Side-chain swaps in a minibinder for a copper binding protein

Target, a plastocyanin/azurin family copper binding protein from Pseudomonadota: MRTSRYWILLSLLIAGSSLADTVTVEIKGYQFIPEEVTVKPGDTVQWVNREKRQYHSVWFEELGEPESDYFFPGESTSRQFTQVGSFPYRCGPHPEMTGVVNVEE

Starting minibinder, 90 residues: QKFFTREETEGMTYEEFYTSLRVALRDNGVSESDLKALFQLYRLIDRKMLAEILRAIDKAKVQAAEAESIQELLRVAKEFRAEALRIINQ

Co-folded model of the target and the binder:
């Protein structure tokens, strides 16, 4: 009577870690700070409202995208960028508030 | 506990008042989910600043300046939302 033991090899696939970055744009004084940011494909931009008494939004109007929800002091909104290019945007209620996200390899 | 004076609310734009009301409720323990529900109409109101909505804002400003508790201030936000919905759905 022979008892065979088989070793089950658990193969752990170590996926190469590719960490996307989050870049913060602050909003204060009716300005996007910095007004222009450069990120890589896969990165996320987070807009943080630092106003005292004003809501804002982010609207990639020239791209035909819908305006974000309004966000209030201490709130934020985010967008991931996956395509290379230049992405101009504005605040919805405040058309003079403009910014650009550049996505570069 | 007073949150606003009449001078403060009269001096605010609509956007400043709407923001200040939300901030005051948040800072006094109103949950984020309740705030989102109460203030989700701002986009529609902002684009349709009808005379009726402007009068409702002026009423809410007076009520907010008279509010002496969080429950009273929350009622101001709830009543404004209800009135704005009525005006929008005419």
């Amino acid at each position: 009577m022979r008892t065979s033991r088989y070793w089950i090899l658990l193969s752990l696939l170590i996926a190469g870690s590719s960490l996307a970055d989050t870049v913060t744009v602050e909003i204060k004084g009716y300005q996007f700070i910095p007004e222009e940011v450069t990120v890589k494909p896969g990165d996320t931009v987070q807009w943080v409202n630092r106003e005292k008494r004003q809501y804002h939004s982010v609207w990639f109007e020239e791209l035909g995208e819908p305006e974000s929800d309004y966000f209030f002091p201490g709130e934020s909104t985010s967008r991931q960028f996956t395509q290379v290019g230049s992405f101009p945007y504005r605040c919805g209620p405040h058309p003079e508030m403009t910014g650009v996200v550049n996505v570069e390899e | 506990q007073k949150f606003f004076t009449r001078e403060e609310t009269e001096g605010m734009t609509y956007e400043e008042f709407y923001t200040s009301l939300r901030v005051a409720l948040r800072d006094n323990g109103v949950s984020e989910s309740d705030l989102k529900a109460l203030f989700q109409l701002y986009r529609l109101i902002d684009r349709k600043m009808l005379a009726e909505i402007l009068r409702a804002i002026d009423k809410a400003k007076v009520q907010a300046a008279e509010a002496e508790s969080i429950q009273e201030l929350l009622r101001v936000a709830k009543e404004f939302r209800a009135e704005a919905l009525r005006i929008i759905n005419q």

The site consists mostly of loops, where aromatic target residues Y55, Y70 and F72 lie among acidic E67, D69 and E75. The binder meets it with helices 2 and 3. All structures and outcomes are computed rather than measured, reflecting how a structure predictor rates each interface. Every step alters the template, the best design so far, and residues belong to the binder unless marked as the target's.

1. Problem: What does E15F/E32Y do to the starting design? Solution: It is predicted to destabilize the complex greatly. E15, on helix 2, hydrogen bonds to target Q54 and H94, which phenylalanine's side chain cannot do. E32Y removes a like charge near target E75, but the variant cannot be placed reliably, and the effects cannot be separated.

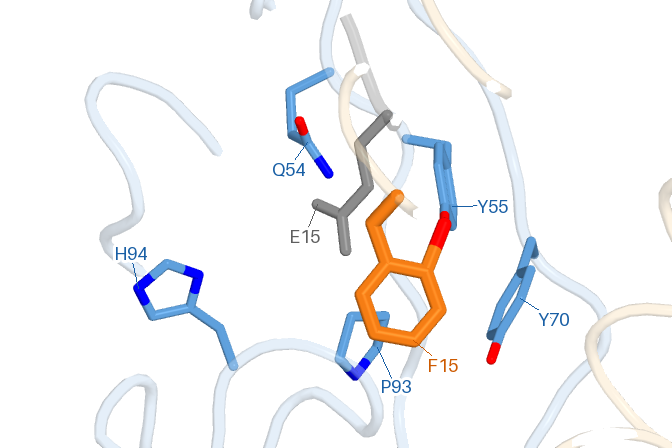
E15F near target Q54, Y55 and H94, with the old side chain gray, the new one orange and target residues blue. Throughout, dashed lines are the polar contacts of just the one model drawn; the text follows the consensus of the predictions, so the two can differ.

2. Problem: How does E15R fare? Solution: Strong destabilization is predicted. The binding geometry becomes uncertain, and a long, positive side chain probably suits target Q54 and H94 less well than glutamate, a hydrogen bond acceptor.

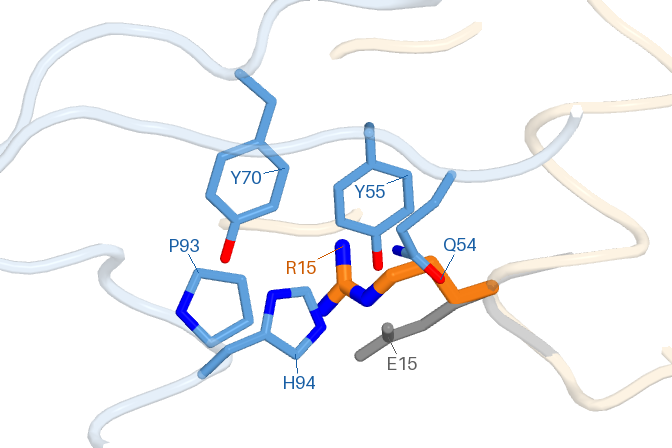
E15R laid onto the template's pose, beside target Q54, Y55 and H94.

3. Problem: What follows from R22H, on helix 2? Solution: The swap is predicted to stabilize the complex and enters the template. Histidine stays against target F72 but gives up the salt bridge to target E75, which R26 takes over. New bridges from E16 to target R53 and from K36 to target D69 may also help.

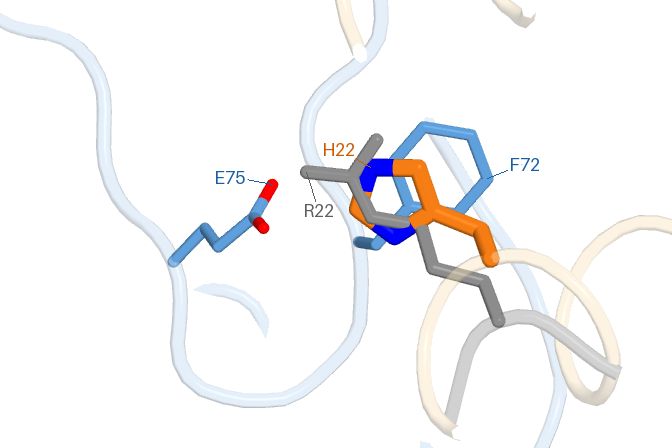
R22H beside target F72 and E75.

4. Problem: What is the effect of H22Y/F39R? Solution: Predicted stability is about unchanged, so the template stays. Both positions still touch target F72, and Y22 hydrogen bonds to target E75. Loss of the E16 and K36 salt bridges may offset that gain.

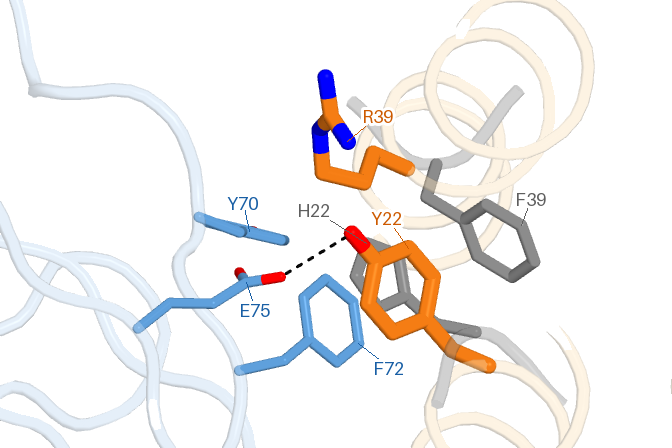
H22Y/F39R with target Y70, F72 and E75.

5. Problem: How does helix 2 respond to T19N/H22Y/R26N? Solution: The complex is predicted to be far less stable, with no dependable arrangement. In the template, T19 nestles among target R53, Q54, F72 and P73 and bonds to the backbone of target Y55, while R26 pairs with target E75. The asparagines may disrupt either set of contacts.

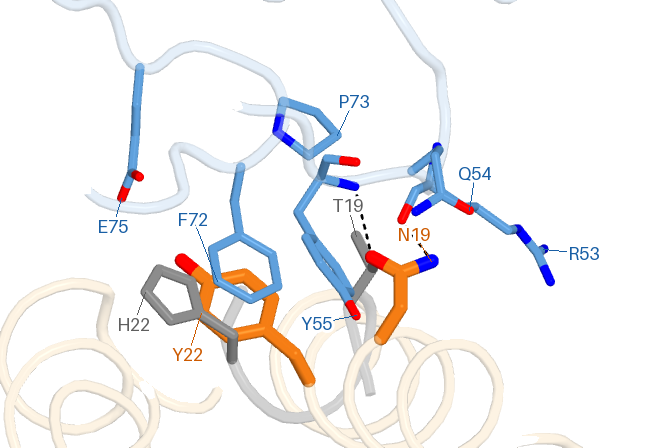
T19N and H22Y among target R53, Q54, Y55, F72 and P73.

6. Problem: What happens with Y42S/R43D/I45L, on helix 3? Solution: These swaps are predicted to destabilize the complex severely. Y42 and R43 only graze target E67 and Y70, while I45 rests against target Y55. The new contacts are uncertain, though an aspartate near target E67 could be repelled.

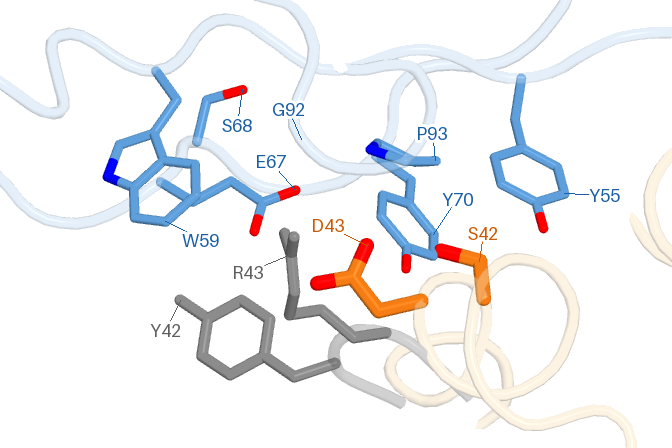
Y42S and R43D laid onto the template's pose, near target E67, S68 and Y70.

7. Problem: What about Y42F/R43K? Solution: A large loss of stability is predicted, and the binder finds no reliable placement. Both swaps are conservative, and the old side chains' faint contacts with target E67 and Y70 do not explain the result.

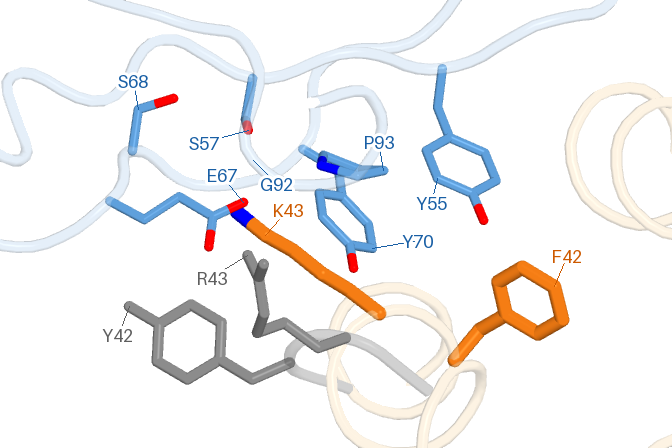
Y42F/R43K overlaid on the template's pose, by target E67, S68 and Y70.

8. Problem: How does Y18L/Y42F/R43K compare with the template? Solution: It is predicted to stabilize the complex and is carried forward. F42 lies against target Y70, and K43 bonds to the backbone of target E67 and S68 while pairing with target D69. Only Y18L distinguishes this from step 7. Leucine touches target Y55 and F72 more lightly than tyrosine, perhaps giving helix 3 room to settle.

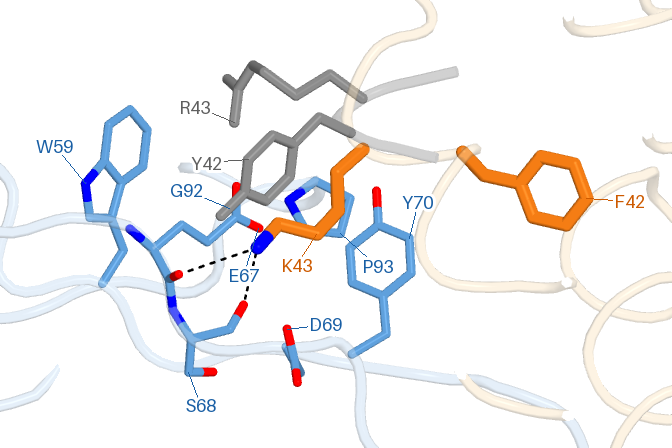
Y42F and R43K with target E67, S68, D69 and Y70.

9. Problem: What does H22Y/F39R do on this template? Solution: The pair is predicted to stabilize the complex greatly, and both swaps are kept. Y22 and R39 maintain contact with target F72, and R39 adds a salt bridge to target D69. That bridge is absent in step 4, suggesting that the pair's value depends on the surrounding residues.

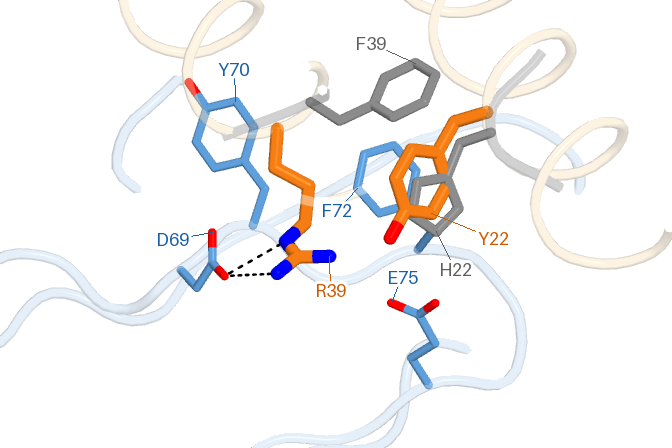
H22Y/F39R beside target D69, F72 and E75.

10. Problem: Where does V23L/R39K/R47Y lead? Solution: The predicted complex is much less stable. L23 leans on target P73, but K39 pairs with target E75 instead of D69, and Y47 replaces a salt bridge to target E67 with a hydrogen bond. Poorer charge pairing along this acidic loop is a plausible cause.

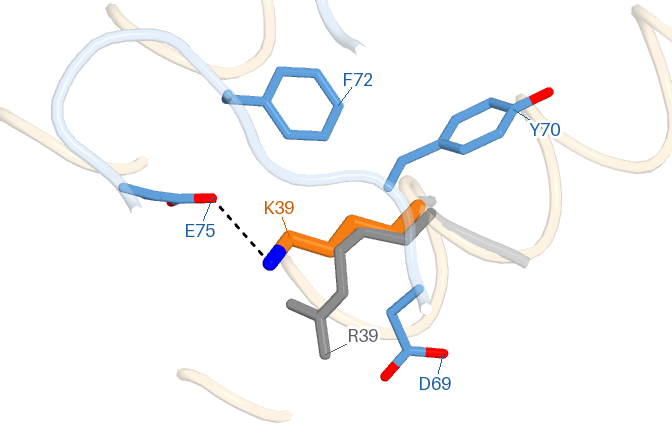
R39K with target D69, F72 and E75.

11. Problem: What comes of M12E/D46H? Solution: It is predicted to destabilize the complex sharply, although loop residue E12 gains a salt bridge to target R53. D46, on helix 3, hydrogen bonds to target Y55 and Y70. The bulkier histidine reaches target P93 but loses the bond to target Y70, which may matter more.

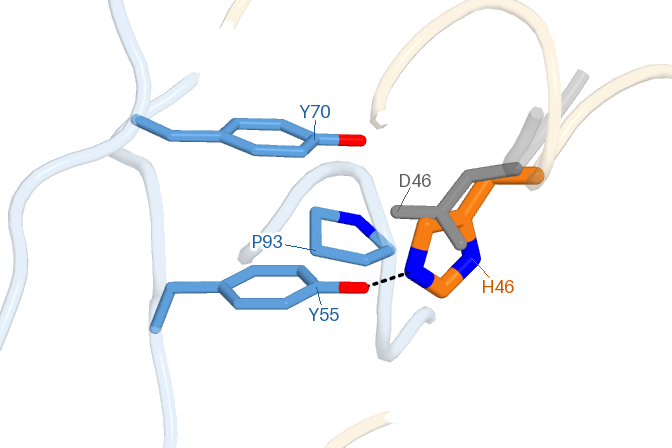
D46H among target Y55, Y70 and P93.

12. Problem: How does Y22W/K43Y/D46Y turn out? Solution: Heavy destabilization is predicted, with no trustworthy binding geometry. Large rings may crowd the site, displacing the hydrogen bonds from K43 to the backbone of target S68 and from D46 to target Y55 and Y70.

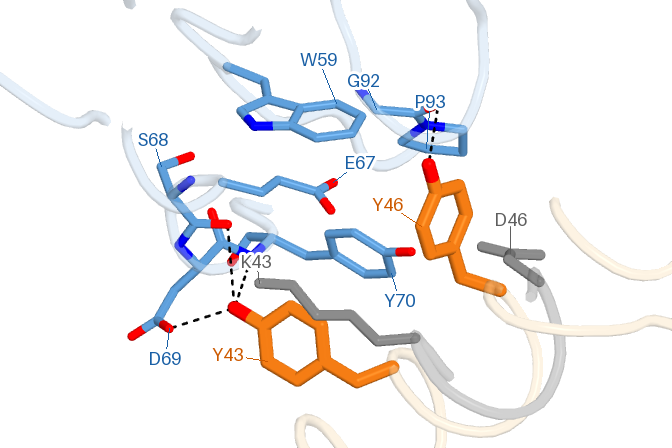
K43Y and D46Y near target E67, S68, Y70 and P93.

13. Problem: What does Y22L/D46I change? Solution: It is predicted to destabilize the complex greatly. L22 still meets target F72, and I46 sits against target Y55, Y70 and P93 without hydrogen bonding. The E16 and R39 salt bridges also vanish, and nonpolar contact seems unable to make up for these polar losses.

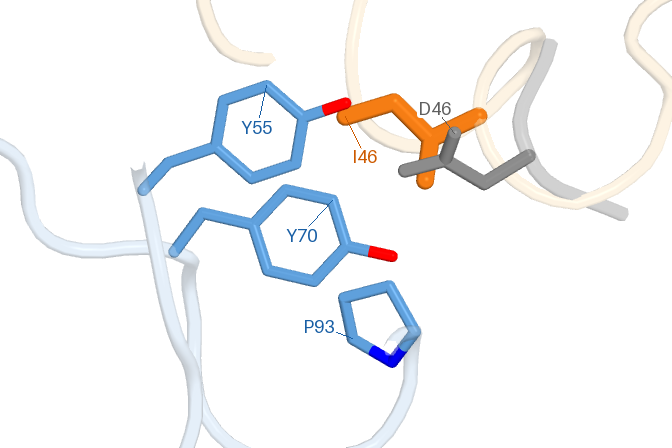
D46I with target Y55, Y70 and P93.

14. Problem: What results from E15F/K43N? Solution: Predicted stability falls steeply. F15 keeps contact with target Q54 and Y55 but loses the hydrogen bond to target H94, while N43 bonds to target E67 instead of the backbone of target S68. Together with steps 1 and 2, this suggests a preference for glutamate at 15.

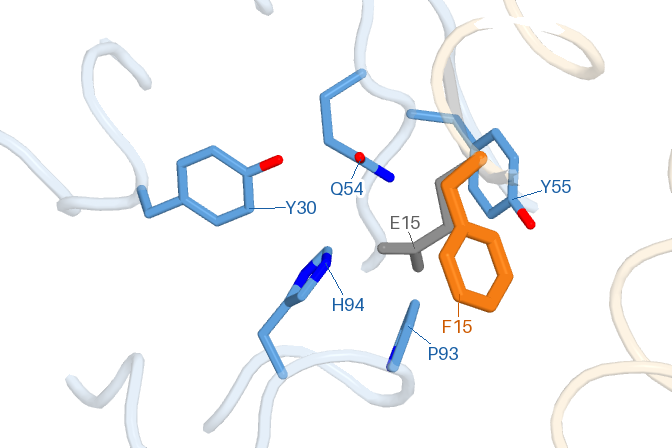
E15F near target Y30, Q54, Y55 and H94.

15. Problem: How does R6K/R39K/D46G fare? Solution: It is predicted to destabilize the complex. Position 6, on helix 1, makes no lasting contact with the target either way. K39 switches from target D69 to E75, and glycine has no side chain to bond with target Y55 and Y70, so either change could contribute.

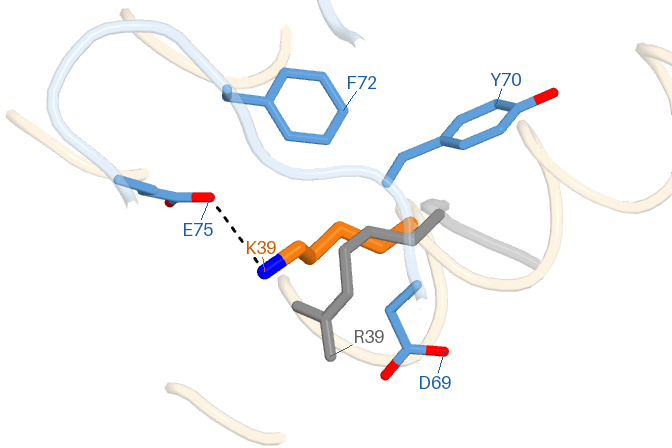
R39K beside target D69, Y70, F72 and E75.

16. Problem: What does R26N do alone? Solution: This swap is predicted to destabilize the complex strongly. Arginine bonds to the backbone of target P73 and forms a salt bridge with target E75, on a strand. Asparagine merely brushes that glutamate, apparently lacking the necessary reach and charge.

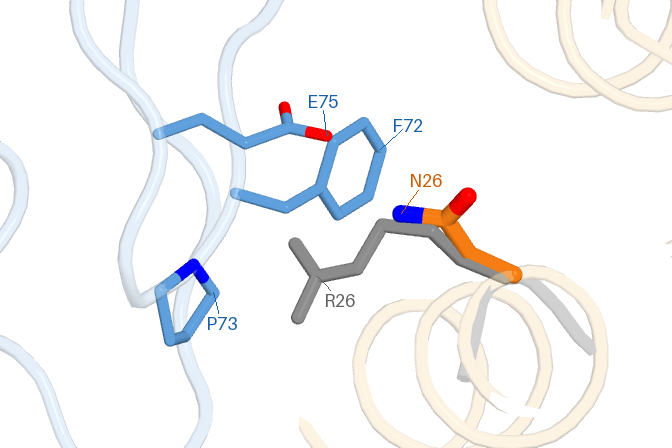
R26N with target F72, P73 and E75.

17. Problem: What is the effect of K43H? Solution: The complex is predicted to be about as stable as before, and the template keeps lysine. Histidine retains contact with target Y70 and hydrogen bonds to target E67 in place of the backbone of target S68, seemingly an even trade.

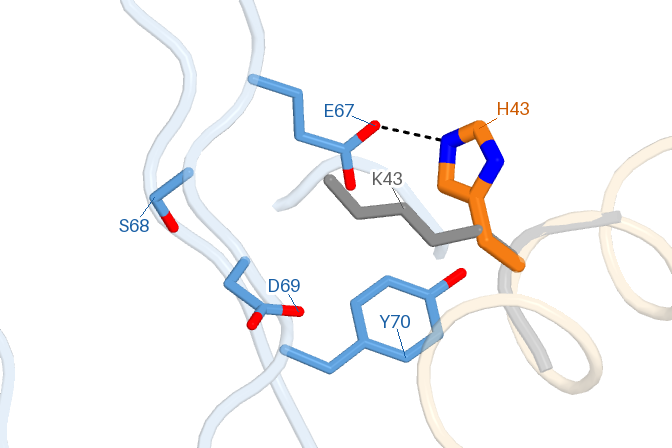
K43H by target E67, S68, D69 and Y70.

18. Problem: What happens with R26F/F42L/D46M? Solution: Major destabilization is predicted, and the binder's position is unresolved. The swaps remove the charge facing target E75, the ring against target Y70 and F72, and the carboxylate bonded to target Y55 and Y70. Each loss may play a part.

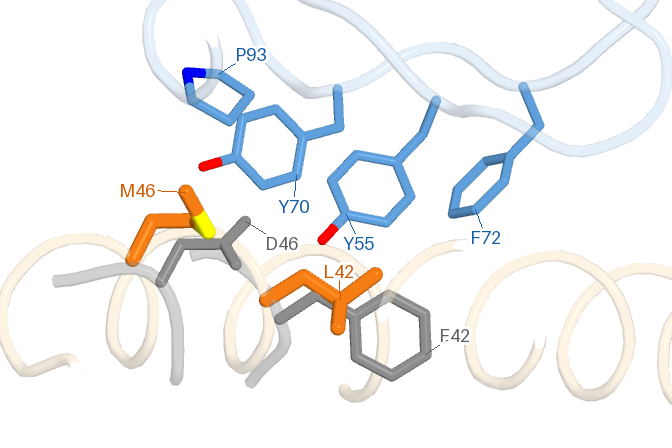
F42L and D46M among target Y55, Y70, F72 and P93.

The best design comes from step 9. It differs from the start by Y18L/R22Y/F39R/Y42F/R43K and is predicted to form a far more stable complex.

Its sequence: QKFFTREETEGMTYEEFLTSLYVALRDNGVSESDLKALRQLFKLIDRKMLAEILRAIDKAKVQAAEAESIQELLRVAKEFRAEALRIINQ

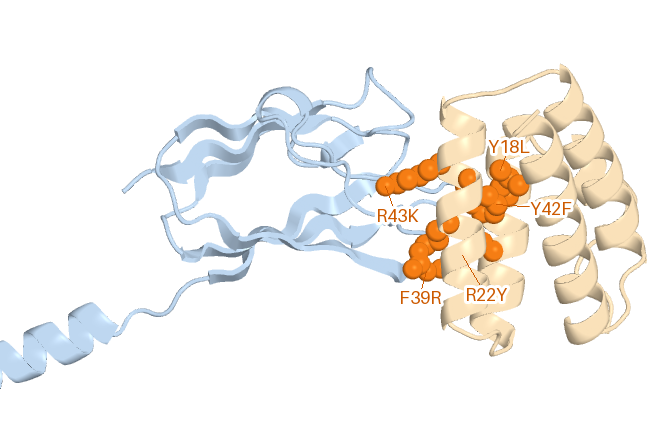
The final complex, with the target pale blue, the binder pale orange and side chains that differ from the start as orange spheres.

The predictions favor a binder that covers the target's aromatic residues and supplies polar partners around them. On helix 2, single swaps support glutamate at 15, by target H94, and arginine at 26, reaching target P73 and E75. The best design also pairs E16 with target R53, bonds T19 to the backbone of target Y55 and sets Y22 against target F72.

On helix 3, the predictions favor arginine at 39 and 47, facing target D69 and E67, and aspartate at 46 for target Y55 and Y70, though this evidence comes from combined swaps. F42 and K43, against target Y70, are favored when leucine occupies 18, and histidine serves about equally at 43. The changes to avoid are reversing the charge at 15, placing a short neutral residue at 26 and, probably, trading the hydrogen bonds at 15 or 46 for bulk.